The target is a PepSY domain-containing protein from Enterococcus, possibly just one domain of it. The binding site is a helix and the loops beside it, where isoleucines sit among lysines and other polar residues.

Target sequence: MKRILIGLALLIIFGHTTVGHTASFMNSKKISISVEEAVSIFQTEYPNTDITSLELDRSFGKYYYEIEGVDDSIEYKLTIDAKNKKVKNKEQELLDVEDQGSEQKKIDFSTIISTKQASKIAINHIGKGKTTDWKLDKNLSTTYWEVTVKKIGKTSKVSIDAISGKVLAVEEDD

Starting nanobody (VHH): DVQLQESGGGLVQAGGSLRLSCAASGSILNLIMLGWWRQAPGKEREFVARIDTDGDTALADSVKGRFTISIDSAENTLALQMNRLKPEDTAVYYCFAVNGGDYWGQGTQVTVSS

All structures and outcomes here are computed from models of the interface, not measured. Numbering runs sequentially along each chain, without an antibody scheme.

Initially, the binder's CDR1 loop lies against target Ile113 and Ile121, while CDR2 forms hydrogen bonds and salt bridges. CDR3 reaches target Asn124 and His125, and framework residues Trp37 and Phe47 cover target Ile163. This design is the current lead until a trial outranks it.

## Trial 1: All three edited regions

What happens with Ile32 to Val, Leu59 to Met, Asn99 to Asp and Gly100 to Asn?

Prediction: The variant ranks far lower and is dropped. Ile32 rested on the target helix, while Asn99 and Gly100 hydrogen-bonded to target Asn124 and His125, respectively. The edited binder cannot be placed reliably, so the cause is unclear.

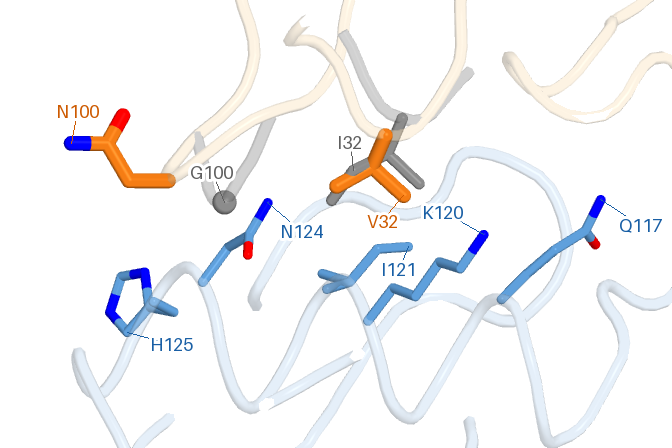
Ile32 to Val and Gly100 to Asn near target Ile121 and His125, with old side chains gray, new ones orange and target residues blue. Only one of the repeated predictions is pictured each time, with dashes for its possible hydrogen bonds; the description keeps to bonds found in a majority of the models.

## Trial 2: Within CDR3

How do Asn99 to Tyr, Gly100 to Ala and Asp102 to Gln fare?

Prediction: Together they are predicted to be very harmful, and the starting design stays. The original residues met target Asn124, His125 and Lys166. Their replacements add bulk and remove a negative charge, but yield no dependable structure to interpret.

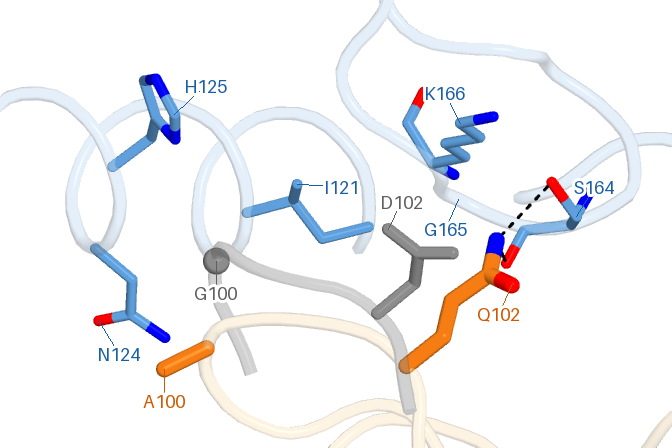
Gly100 to Ala and Asp102 to Gln beside target His125 and Lys166.

## Trial 3: Along the helix

What about Ile32 to Val, Asn99 to Tyr and Gly101 to Glu?

Prediction: The modelled interaction gets much stronger, making this the current lead. Val32 keeps target Lys120 and Ile121 while trading Asn124 for Gln117. Tyr99 lies against target Asn124 and retains its backbone hydrogen bond. Glu101 hydrogen-bonds to target His125, where glycine had no side chain to offer.

Binder Asp102 also gains a salt bridge to target Lys166, though Phe96 and Val98 lose some loop packing. The new polar contacts may explain the gain, but no edit is isolated.

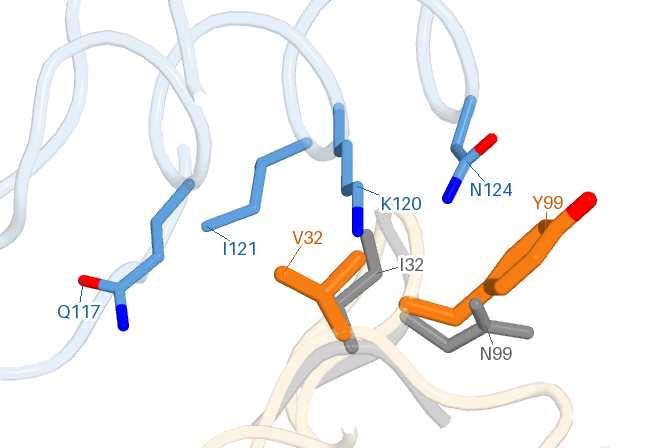
Ile32 to Val and Asn99 to Tyr with target Gln117, Ile121 and Asn124.

## Trial 4: One edit per loop

What follows from Met33 to Ile, Asp56 to Asn and Gly100 to Ala?

Prediction: Predicted binding is greatly reduced, so none is kept. Met33 touched target Ile113, Gly100 bonded to target His125, and Asp56 had no consistent partner. With the new arrangement uncertain, contacts cannot explain the loss.

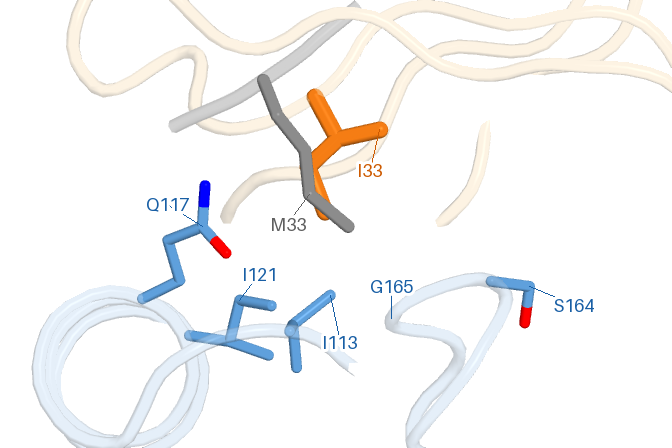
Met33 to Ile near target Ile113, Gln117 and Ile121.

## Trial 5: Position 33 with CDR3

And if Met33 to Ile and Gly100 to Ala come with Asp102 to Gln?

Prediction: This ranks far below the current lead and is discarded. The binder shifts, and Ile33 only grazes target Ile113. Ala100 keeps the backbone bond to target His125, but neutral Gln102 loses the salt bridge to target Lys166. Looser packing and lost charge pairing may both contribute in this combination.

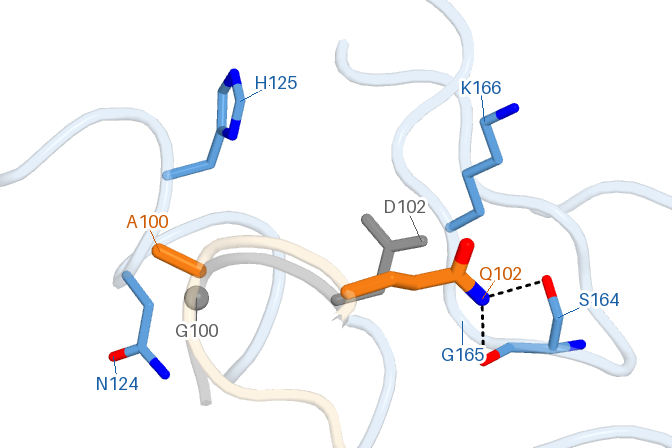
Gly100 to Ala and Asp102 to Gln near target His125 and Lys166, with the old binder overlaid on the new pose.

## Trial 6: Aspartates and a tyrosine

What do Asp54 to Val, Tyr99 to Met and Asp102 to Val do?

Prediction: The modelled interaction gets much weaker, and the current lead holds. Asp54 paired with target Lys116 and Lys120, Asp102 with target Lys166, and Tyr99 contacted target Asn124. Valine cannot form salt bridges, a plausible cost, though no trustworthy complex emerges to confirm it.

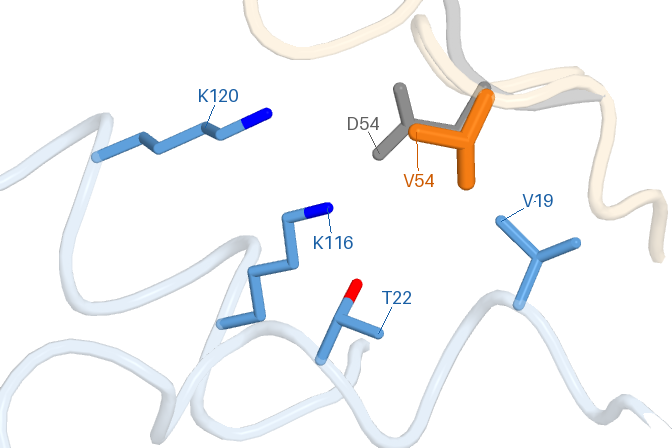
Asp54 to Val near target Lys116 and Lys120, with the variant overlaid on the earlier pose.

## Trial 7: Revisiting 32 and 99

Where do Val32 to Ile, Asp56 to Gly and Tyr99 to Arg leave the design?

Prediction: It ranks much lower and is set aside. In a shifted pose, Ile32 lacks valine's contact with target Gln117, and Arg99 keeps the backbone bond to target Asn124 without tyrosine's packing. Position 56 remains unengaged, so a poorer fit along the helix may be responsible.

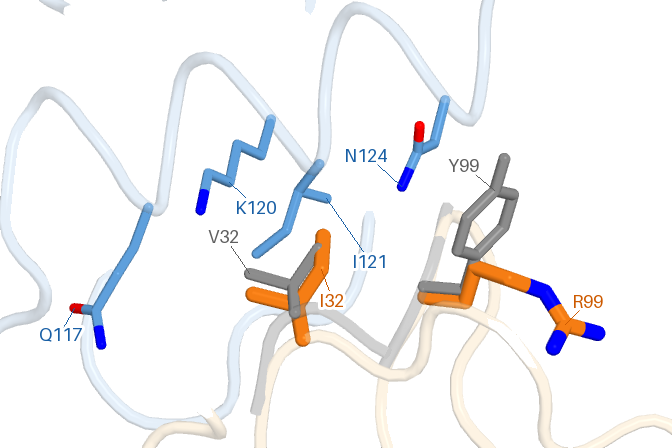
Val32 to Ile and Tyr99 to Arg beside target Gln117, Lys120 and Asn124.

## Trial 8: Across CDR3

How does Phe96 to Tyr combine with Gly100 to Ala and Asp102 to Gln?

Prediction: Predicted binding is improved, and all three enter the current lead. The binder repositions, with Tyr96 only brushing the target, much as phenylalanine did. Ala100 trades a bond to target His125 for packing against Asn124. Gln102 gives up the salt bridge but hydrogen-bonds to target Ser164's backbone.

Binder Asn30 replaces Tyr99 at target Asn124, and binder Ile28 reaches target Ile13. Trial 5 shared the edits at 100 and 102, so the accompanying residues at 33 and 96 appear to matter.

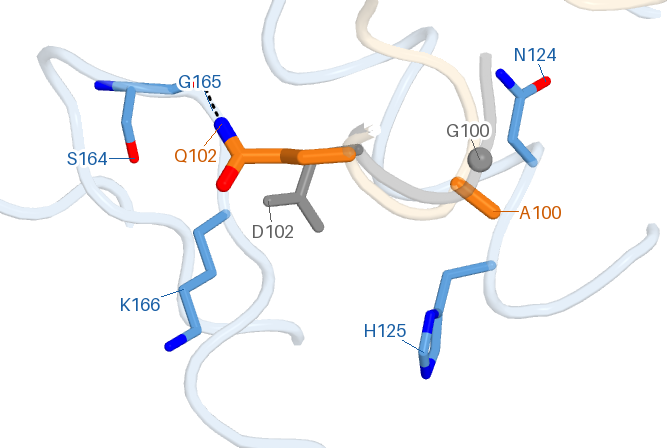
Gly100 to Ala and Asp102 to Gln near target Asn124 and Ser164, with the old binder overlaid on the new pose.

## Trial 9: Early CDR1 and position 96

What comes of Gly26 to Gln, Ser27 to Asp, Ile28 to Leu and Tyr96 to Arg?

Prediction: The set is predicted to be strongly harmful and is dropped. Ile28 lay against target Ile13, Tyr96 skimmed target Ile163 and Ser164, and the others had no stable contacts. The variant's placement is too uncertain to reveal a cause.

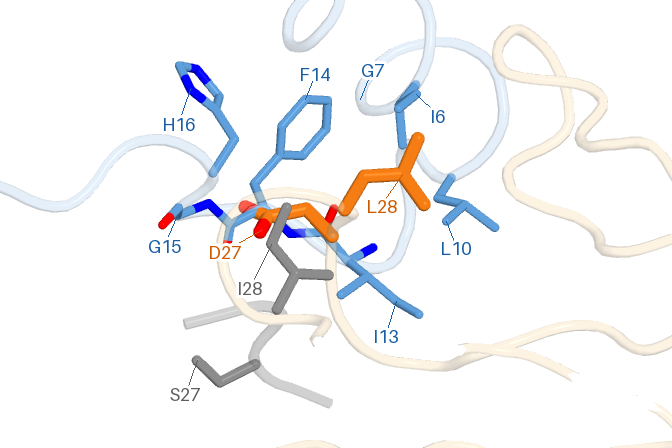
Ile28 to Leu and Ser27 to Asp near target Ile13, with the variant overlaid on the earlier pose.

## Trial 10: Redistributing charge

What is the effect of Asn30 to Arg, Met33 to Ile, Asp56 to Asn and Tyr96 to Asp?

Prediction: This combination ranks higher and becomes the current lead. Ile33 meets target Gln117 instead of Ile113, and Arg30 lets go of target Asn124. Asn56 stays unengaged, while Asp96 only grazes target Ser164.

The benefit may come from the accompanying shift. Binder Arg50 adds a hydrogen bond to target Ile163's backbone, Val98 regains target Gly165, and Tyr99 bonds to target Asn124 again. Binder Asp61 also escapes the like charge of target Asp108, although Ile28's contact and Gln102's hydrogen bond disappear.

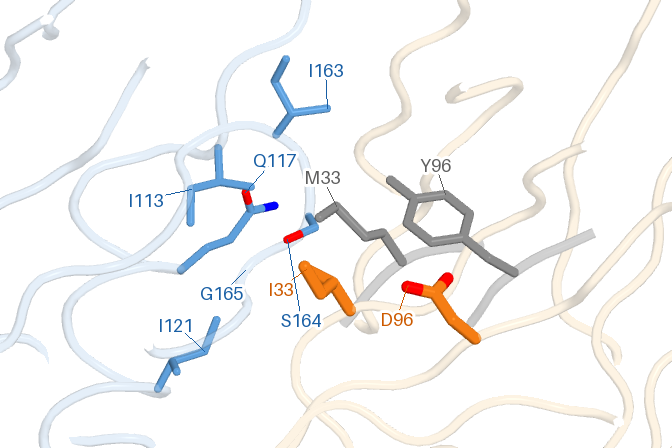
Met33 to Ile and Tyr96 to Asp with target Ile113, Gln117 and Ser164.

## Trial 11: Polarity and bulk

How does the binder respond to Ile33 to Thr, Ala58 to Leu and Gln102 to Phe?

Prediction: Predicted binding falls sharply, leaving the current lead in place. These positions met target Gln117, Ser110 (lightly) and Lys166, respectively. Larger side chains at 58 and 102 might crowd the loops, but there is no reliable model to check.

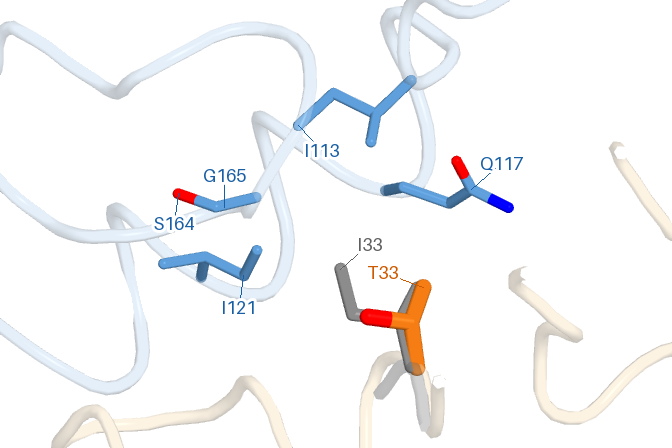
Ile33 to Thr near target Ile113 and Gln117, with the variant overlaid on the earlier pose.

## Trial 12: Two rings and an amide

What happens with Leu31 to Phe, Ile33 to Asn and Asp96 to Phe?

Prediction: The design ranks far lower and is not kept. Leu31 and Asp96 had little or no target contact, whereas Ile33 rested on target Gln117. Polar asparagine may suit the nearby target isoleucines poorly, though the new contacts are unresolved.

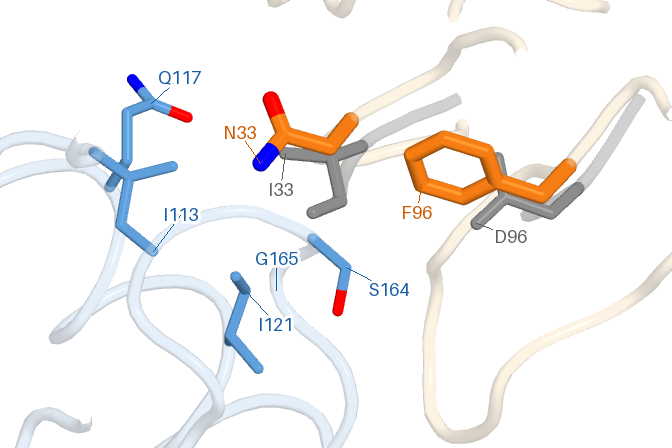
Ile33 to Asn and Asp96 to Phe near target Gln117, Ile121 and Ser164.

## Trial 13: Positions 32, 50 and 102

What about Val32 to Ile, Arg50 to Met and Gln102 to Tyr?

Prediction: The modelled interaction gets far weaker, so the current lead stays. Val32 lay along the helix and Gln102 against target Lys166. Arg50 bonded to the backbone of target Thr111, Ile112 and Ile163, which methionine's side chain cannot do. That loss is a likely contributor, but the variant has no convincing bound position.

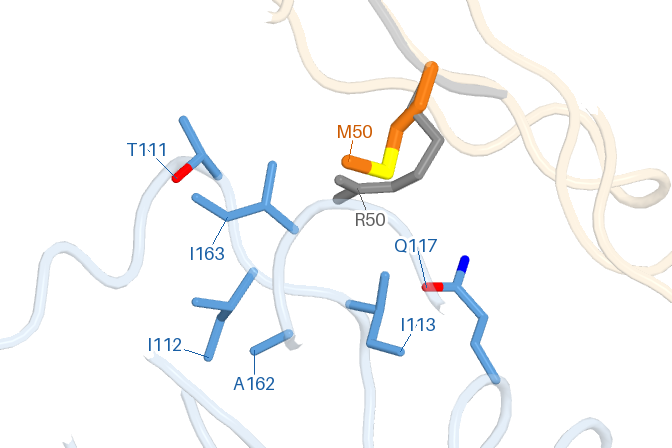
Arg50 to Met beside target Thr111, Ile112 and Ile163, with the variant overlaid on the earlier pose.

## Trial 14: Charges in each loop

How do Arg30 to Ser, Thr53 to Asp and Tyr99 to Arg fare?

Prediction: Predicted binding is essentially unchanged, and the edits are not carried forward. Position 30 remains free. Previously unengaged, position 53 now hydrogen-bonds to target Gln117 and forms a salt bridge with target Lys120. Losses may offset this: binder Asp52 gives up its bond to target Gln117, and Arg99 and Ala100 pack less against the helix.

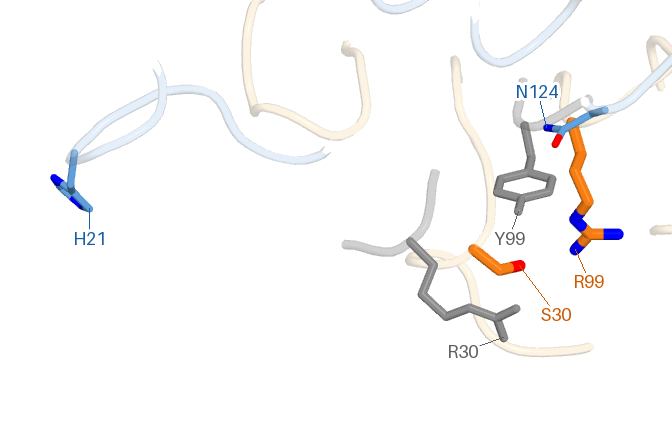
Tyr99 to Arg and Arg30 to Ser with target His21 and Asn124.

## Trial 15: Within CDR1

What follows from Leu29 to Ile, Arg30 to Gly and Ile33 to His?

Prediction: These edits are predicted to be very harmful together and are dropped. Only Ile33 had a steady partner, target Gln117. Histidine may fit poorly there, or glycine may loosen the loop; the model is too uncertain to say.

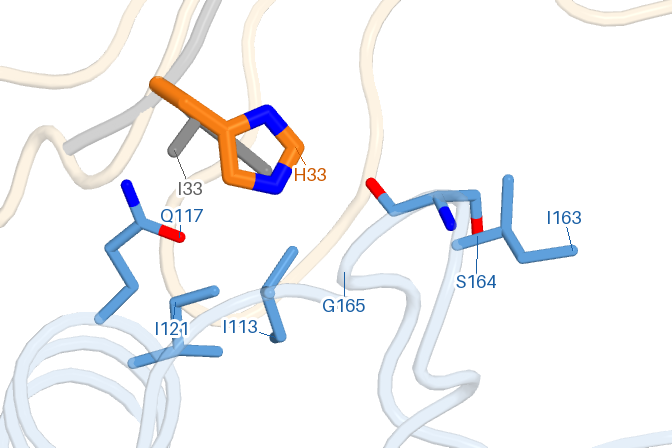
Ile33 to His near target Gln117 and Ile121, with the variant overlaid on the earlier pose.

## What this target wants

The best design comes from trial 10, retains edits from trials 3 and 8, and ranks far above the start, with a confidently predicted interface.

Final sequence: DVQLQESGGGLVQAGGSLRLSCAASGSILRLVILGWWRQAPGKEREFVARIDTDGNTALADSVKGRFTISIDSAENTLALQMNRLKPEDTAVYYCDAVYAEQYWGQGTQVTVSS

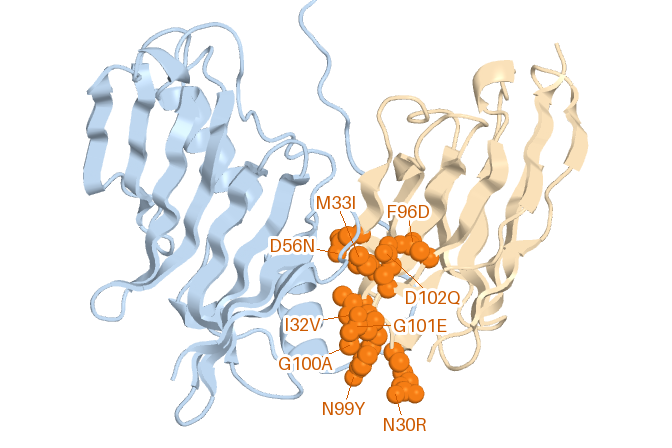
The final complex, with the target pale blue, the binder pale orange and side chains that differ from the start as orange spheres.

Along the target helix, the predictions favor compact nonpolar binder residues (Val32, Ile33, Val98 and Ala100), with Tyr99 against target Asn124. They also favor acidic partners: Asp52 for target Gln117, Asp54 for target Lys116 and Glu101 for target His125. Over the target loops, the best model keeps aromatic Trp37 and Phe47, Arg50 as a hydrogen-bond donor, and Gln102 against target Lys166.

The predictions disfavor combinations that remove Arg50 or Asp54, put polar residues at binder position 33, or put valine or aromatics at 102. Because edits always came in groups, these preferences depend on context: Ile33, Ala100 and Gln102 each appear in much lower-ranked variants as well as in the best design.